The target was an ArsR/SmtB family transcription factor from the Rhizobium/Agrobacterium group.

Target sequence: MTDRFDEKARLLASMSNAARLRLLIFIVEGELSVGALAARVGISQSALSQHLAKLRDSKLVTTRRDAQTVYYRCDHVGVQKILHILGEIALPQGDGGSTGAQDVRRPVRPTVSRKRTHKPSLAS

Starting nanobody binder (both chains numbered sequentially): QVQLQESGGGLVQAGGSLRLSCAASGRTSSLVRMGWFRQAPGKEREFVATVNRKYGITVYADFVKGRFTLSRDNAKNMVYLQMNSLKPEDTAVYYCGASTRIGRAPDESIYDYWGQGTQVTVSS

Here is the predicted structure of the unmutated complex.
Amino acid sequence: MTDRFDEKARLLASMSNAARLRLLIFIVEGELSVGALAARVGISQSALSQHLAKLRDSKLVTTRRDAQTVYYRCDHVGVQKILHILGEIALPQGDGGSTGAQDVRRPVRPTVSRKRTHKPSLAS
Amino acid sequence: QVQLQESGGGLVQAGGSLRLSCAASGRTSSLVRMGWFRQAPGKEREFVATVNRKYGITVYADFVKGRFTLSRDNAKNMVYLQMNSLKPEDTAVYYCGASTRIGRAPDESIYDYWGQGTQVTVSS
Repeated sequence: MTDRFDEKARLLASMSNAARLRLLIFIVEGELSVGALAARVGISQSALSQHLAKLRDSKLVTTRRDAQTVYYRCDHVGVQKILHILGEIALPQGDGGSTGAQDVRRPVRPTVSRKRTHKPSLAS
Repeated sequence: QVQLQESGGGLVQAGGSLRLSCAASGRTSSLVRMGWFRQAPGKEREFVATVNRKYGITVYADFVKGRFTLSRDNAKNMVYLQMNSLKPEDTAVYYCGASTRIGRAPDESIYDYWGQGTQVTVSS
């Protein structure tokens, strides 16, 4: 029925967001409550809910309820493999003792906020 | 093809501290996660803490409650476990484990390599 490339493209589209990537890497590594995810990603509960709904609708995450708490987990092998490869790409040229583009002490590249994304760092 | 060597175990009084070290050697470029499990006599091996080297994300078991801190030196392929406020219940053999893939950190099955273990004994 559907072209296998269509399925791959939908997987990538569901992951193609900085907040959703951060959510997925936390969720893949451990089952986490909504509150714990909000704290780690540093976004509003409303924004978090929207991202989690998209991940649920794409079947990349599943939920479990324990009393008033909803927990998220990700056992999706494709997500795990993609995150593995992305982690390797995130260390592109900084081999050995020299960090080419990263030698600048990582001020966010001045032009990174070109209004493409608001990529506020949710890592903290 | 990867060897793990633990050190730093010993005997300590309750409330005391120990620092465990794990050195990885061999084909270490493939390693994604490193960290610690422990096994008390007559019990199953249980997750303590591991870190994802690609994303820098650390996962701790709930019982740690901030008493242990995992740190790493990727250039030397080392991980360290600083254990403070030790309790007799922490008495166990501590094993260094390492994985070549992303997955659930507490899931023993993703860890491809194990050290021989180092004994930690906490006297009351």

All structures and binding changes were predicted by computation, and none was confirmed by measurement.

## Candidate 1: I102->V

Given I102->V in the binder's CDR3, the model expected diminished binding. I102 had rested against target helix residues L83 and H84. The shorter valine may have covered them less well, but the variant could not be placed reliably.

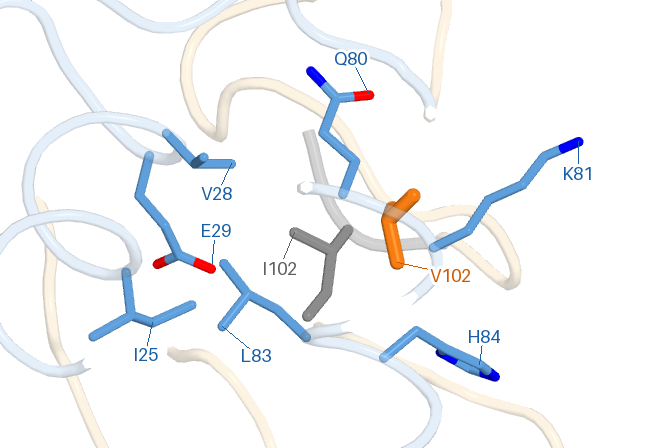
I102->V is overlaid on the parent pose near target L83 and H84, with the old side chain gray, the new one orange and target residues blue. Only one of the repeated predictions is pictured each time, with dashes for its possible hydrogen bonds; only those that persist from model to model count as bonds in the text.

## Candidate 2: N52->P

One would have expected the CDR2 variant N52->P to bind far more weakly than the parent sequence. N52 had touched and hydrogen-bonded to target E29. Proline cannot donate that bond and restricts the backbone, either of which might explain why no dependable complex emerged.

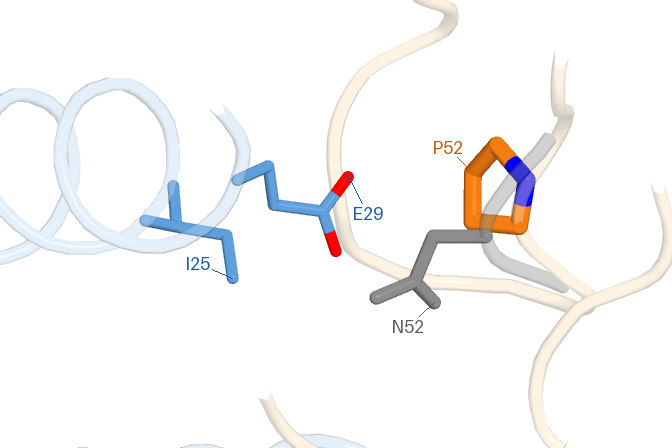
N52->P is overlaid on the parent pose beside target I25 and E29.

## Candidate 3: V32->L, I102->W, R104->Q

With V32->L in CDR1 and I102->W and R104->Q in CDR3, predicted affinity rose. In a shifted pose, W102 kept the contacts with target L83 and H84, reached V28 and Q80, and hydrogen-bonded to H84. Binder R104 had lain against the like-charged target R73. Neutral Q104 stayed there, touched G30 and hydrogen-bonded to the backbone of I27, V28 and E31.

Binder V32 had grazed target H84, whereas L32 made no lasting contact, and binder K54 now reached H84. Broader burial and relief of repulsion were plausible causes, though this candidate did not separate them. All three edits entered the parent sequence.

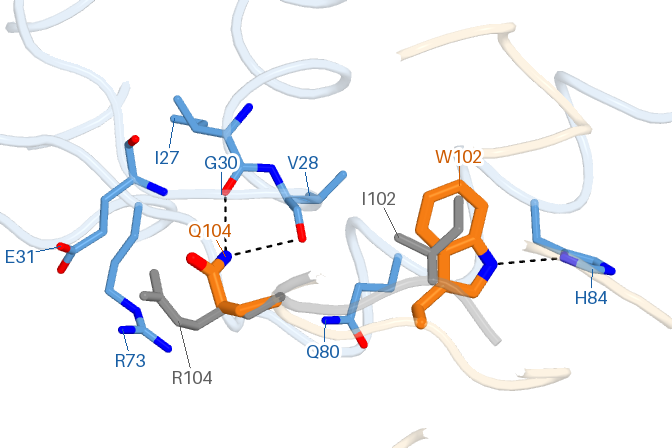
R104->Q and I102->W are shown in the new pose with target I27, V28, E31, R73, Q80 and H84.

## Candidate 4: Y55->W, G56->A, Q104->L

Given Y55->W, G56->A and Q104->L, the model expected greatly diminished binding. Y55 in CDR2 had lain against target I25, L83 and G87 and hydrogen-bonded to the backbone of the latter two, while binder G56 had no regular contact. The edits removed the tyrosine hydroxyl and the Q104 amide, but with no reliable pose the cause remained open.

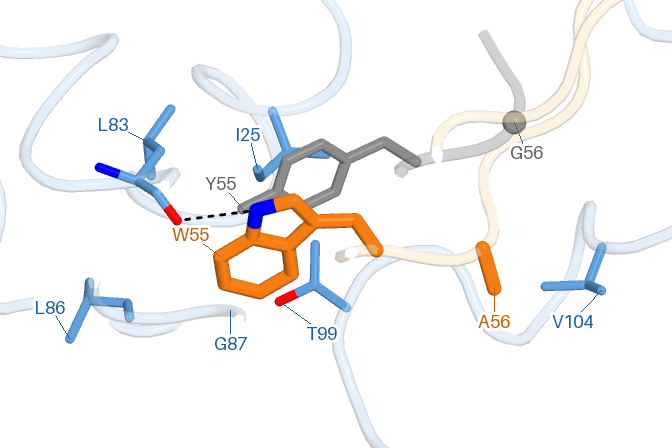
Y55->W and G56->A are shown near target I25, L83, L86 and G87.

## Candidate 5: R53->L

The CDR2 variant R53->L was expected to bind far more weakly than the parent sequence. Neither side chain consistently touched the target. The pose shifted and binder K54 lost target G87, but the contacts did not explain so large a drop.

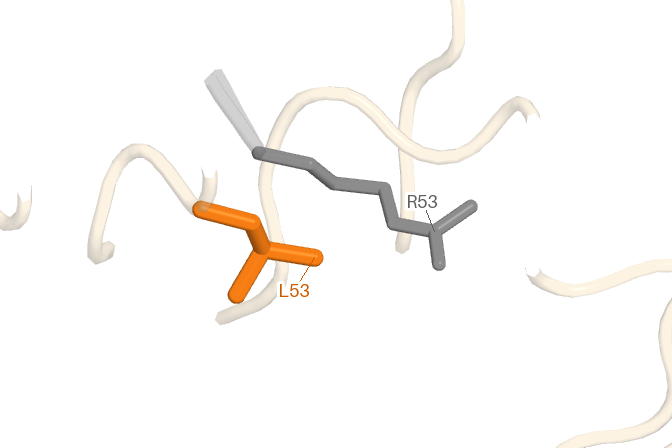
R53->L is shown with no target residue close enough to draw.

## Candidate 6: Y55->T, Q104->R, A105->K

With Y55->T, Q104->R and A105->K, predicted affinity fell sharply, and the binding geometry was uncertain. Threonine was probably too short to replace the Y55 contacts, and arginine returned positive charge to a position facing target R73. Lysine added more charge where binder A105 had formed a backbone-to-backbone hydrogen bond with target E29. No single edit could be blamed.

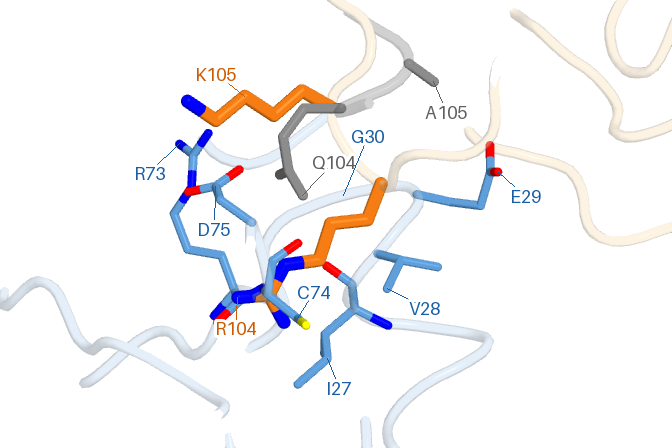
Q104->R and A105->K are overlaid on the parent pose near target E29, G30 and R73.

## Candidate 7: K54->L

Given K54->L in CDR2, the model expected improved binding. K54 had touched target H84 and G87 and formed a salt bridge with E88. In a shifted pose, leucine kept the first two contacts and gave up the bridge, suggesting that a compact nonpolar group suited this helix surface better than a charge. The edit was carried forward.

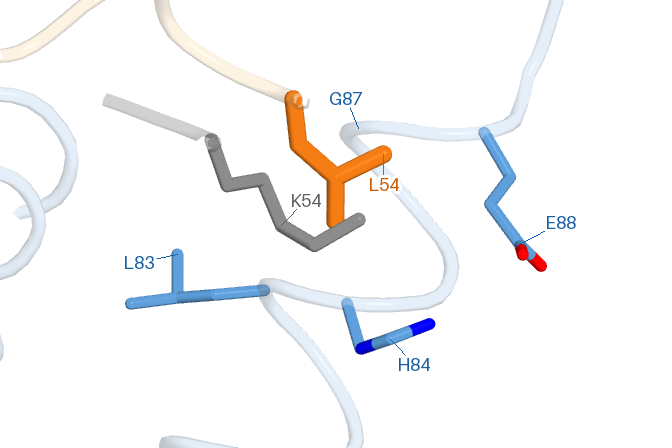
K54->L is shown beside target H84, G87 and E88.

## Candidate 8: V59->A, W102->L, A105->R

One would have expected V59->A, W102->L and A105->R together to bind far more weakly than the parent sequence. V59 in CDR2 had touched target E29, and W102 had spanned V28, Q80 and H84. Both were shortened while binder position 105 grew large and charged. No trustworthy complex was available to distinguish these effects.

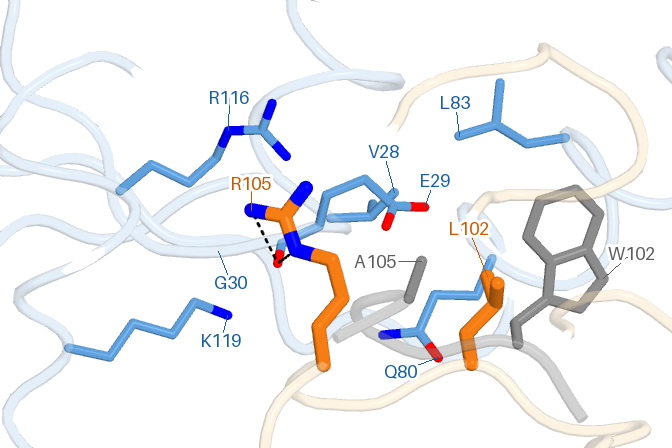
W102->L and A105->R are shown near target V28, E29, Q80 and L83.

## Candidate 9: N52->T

For N52->T, predicted affinity fell. Threonine still touched target E29 but no longer hydrogen-bonded to it. As the pose shifted, binder W102 exchanged target V28 and its H84 hydrogen bond for contacts with V77 and K81. Binder Q104 lost its bond to target I27, while binder G103 gained a backbone bond to target Q80. Together with the proline result, this suggested that the asparagine amide helped anchor the binder.

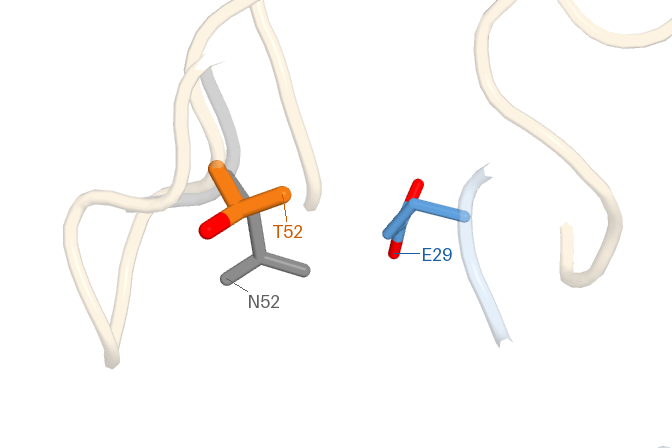
N52->T is shown in the new pose beside target E29.

## Candidate 10: Q104->R

Given Q104->R alone, the model expected diminished binding. In a shifted pose, arginine touched target G30 and E31, but lost glutamine's hydrogen bonds to the target backbone and placed positive charge near R73. This reversal supported a contribution from Q104 in candidate 3.

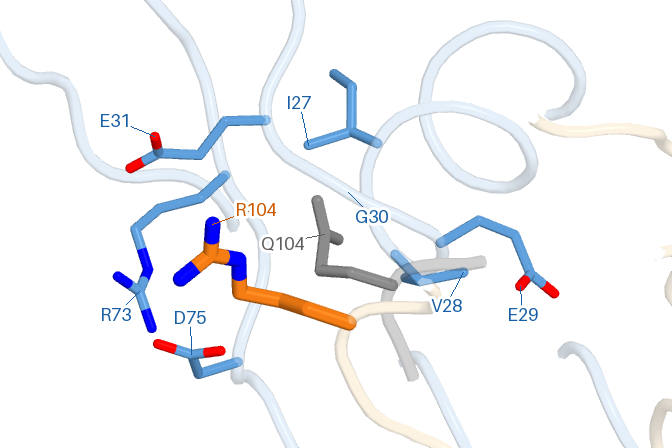
Q104->R is shown near target I27, V28, G30, E31 and R73.

## Candidate 11: W102->Y

The W102->Y variant was expected to bind about as tightly as the parent sequence. Tyrosine kept target Q80 and H84 and reached V77 and K81, but lost V28 and the H84 hydrogen bond. With the shift in pose, binder L32 met target H84, binder L54 met target E88, and the binder G103 backbone bonded to target Q80, while binder Q104 lost its bond to target I27. Gains and losses apparently balanced, and W102 was retained.

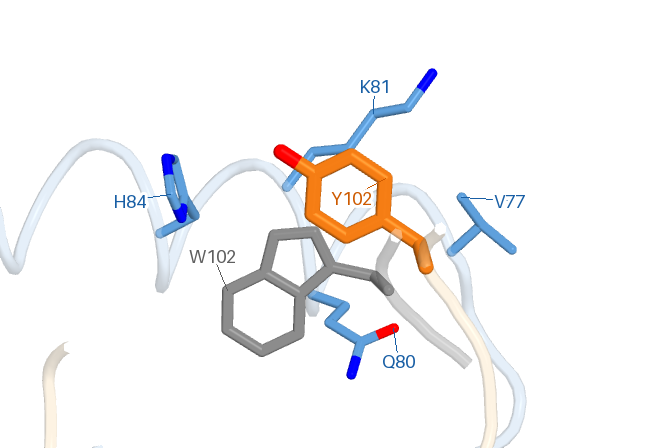
W102->Y is shown in the new pose with target V77, Q80, K81 and H84.

## Candidate 12: L54->F

For L54->F, predicted affinity fell. Phenylalanine kept leucine's contacts with target H84 and G87 and added E88 in a shifted pose. The bulkier ring may have fitted less well or hindered solvation of the E88 carboxylate.

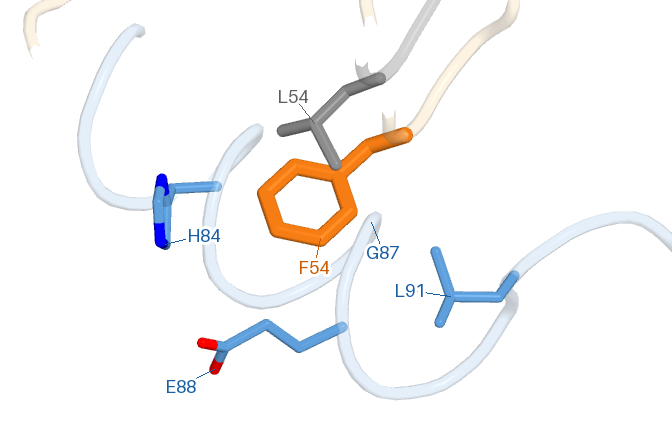
L54->F is shown beside target H84, G87, E88 and L91.

## Candidate 13: R33->K

Given R33->K in CDR1, the model expected improved binding. Both side chains formed a salt bridge with target E29, so the contacts alone did not explain the gain. The pose shifted, and the smaller charged group may have fitted more easily. K33 joined the parent sequence.

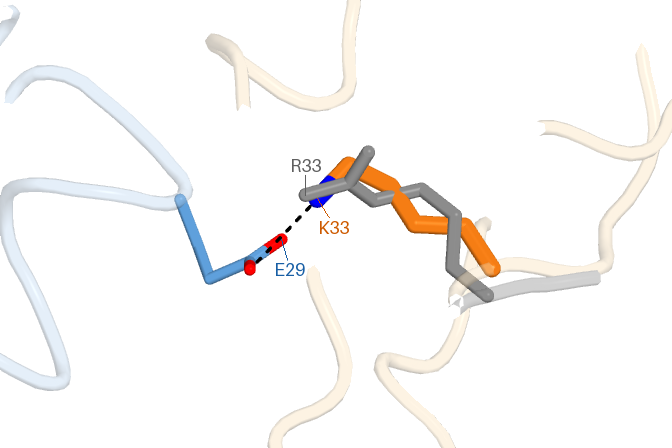
R33->K is shown beside target E29.

## Candidate 14: K33->R, L54->F, Q104->W

One would have expected K33->R, L54->F and Q104->W together to bind far more weakly than the parent sequence. The binder adopted a different pose. R33 kept the salt bridge to target E29, but F54 touched only H84, losing G87. W104 lay against target E29, G30 and R73 without glutamine's hydrogen bonds. R33 and F54 had each been disfavored separately, so tryptophan's share was unclear.

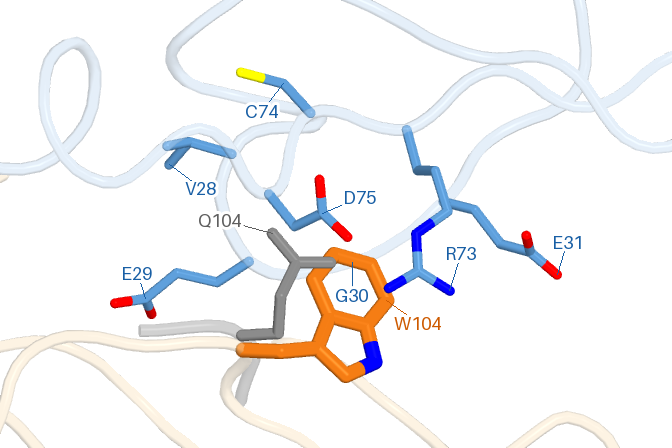
Q104->W is shown in the new pose near target E29, G30 and R73.

## Candidate 15: W102->F

For W102->F, predicted affinity fell. Phenylalanine covered the same target residues, V28, Q80, L83 and H84, but could not hydrogen-bond to H84. The pose shifted, and a new backbone bond between binder Q104 and target V28 evidently did not compensate. Since tyrosine had been tolerated, this site appeared to prefer a large ring bearing a polar group.

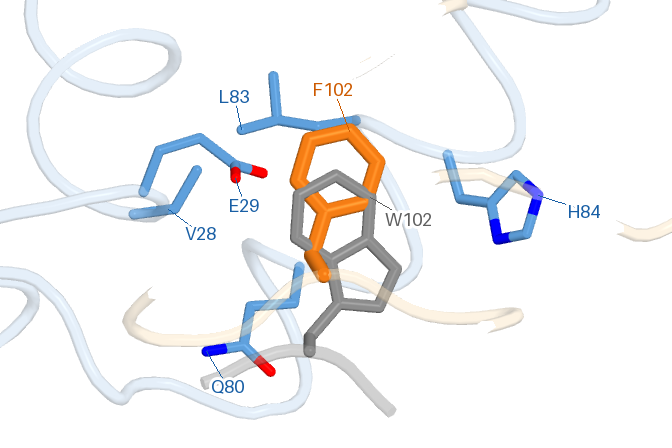
W102->F is shown with target V28, Q80, L83 and H84.

## Candidate 16: K33->Y, Q104->H, E108->Y

Given K33->Y, Q104->H and E108->Y, the model expected greatly diminished binding. In a different pose, Y33 touched and hydrogen-bonded to target E29 in place of the salt bridge. H104 replaced glutamine's contacts with a backbone bond to the same glutamate. Neither side chain at CDR3 position 108 steadily engaged the target. The lost charge pair and glutamine bonds were likely, but inseparable, causes.

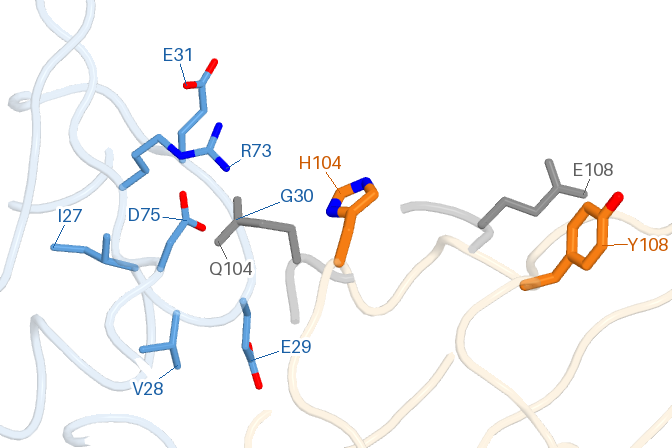
Q104->H and E108->Y are shown with target I27, V28, E29, E31 and R73.

## Candidate 17: L54->I, Y55->V, W102->N

The variant with L54->I, Y55->V and W102->N was expected to bind far more weakly than the parent sequence, and it could not be positioned reliably. The original residues had together covered target I25, V28, Q80, L83, H84 and G87. Removing both aromatic rings probably sacrificed much of that cover, although no edit was isolated.

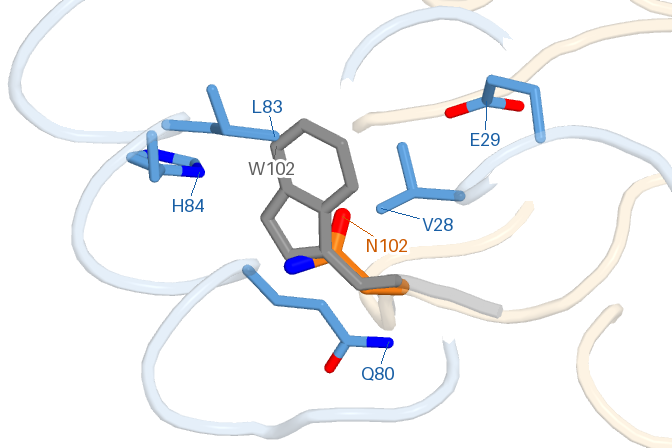
W102->N is overlaid on the parent pose near target V28, Q80, L83 and H84.

## Final design and target preferences

Candidate 13 was the best overall, carrying V32->L, R33->K, K54->L, I102->W and R104->Q. Its interface was modelled confidently, and its predicted binding was far better than that of the starting design.

Final sequence: QVQLQESGGGLVQAGGSLRLSCAASGRTSSLLKMGWFRQAPGKEREFVATVNRLYGITVYADFVKGRFTLSRDNAKNMVYLQMNSLKPEDTAVYYCGASTRWGQAPDESIYDYWGQGTQVTVSS

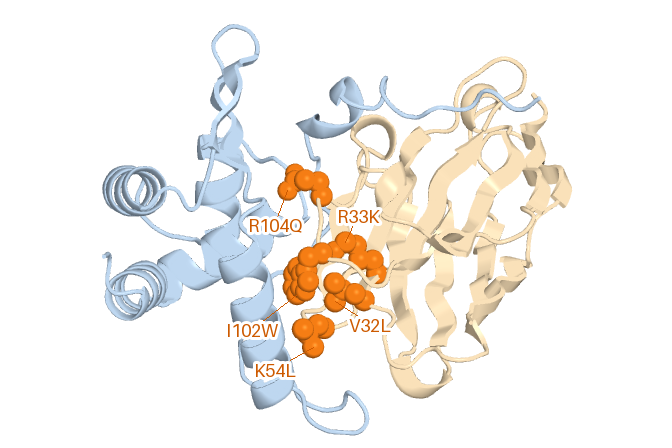
The final complex is shown with the target pale blue, the binder pale orange and the edited side chains as orange spheres.

Around target E29, the predictions favored a positive charge at binder position 33, lysine over arginine, and a hydrogen-bonding asparagine at 52. Binder V59 and the A105 backbone also engaged this glutamate. Near target R73, they favored a neutral glutamine at binder position 104, able to bond to the backbone of target I27, V28 and E31.

On the target helix spanning Q80 to G87, they favored a medium-sized aliphatic residue at binder position 54 and a large aromatic with a polar group, tryptophan or tyrosine, at 102. Binder Y55 linked this helix to target I25, and binder I57 covered target I25, F26 and E29, although neither was tested alone.

The predictions argued against positive charge facing target R73, phenylalanine at binder position 54 or 102, shortening 102, and losing the amide at 52. They also disfavored leucine in place of binder R53, even though that arginine made no steady contact with the target.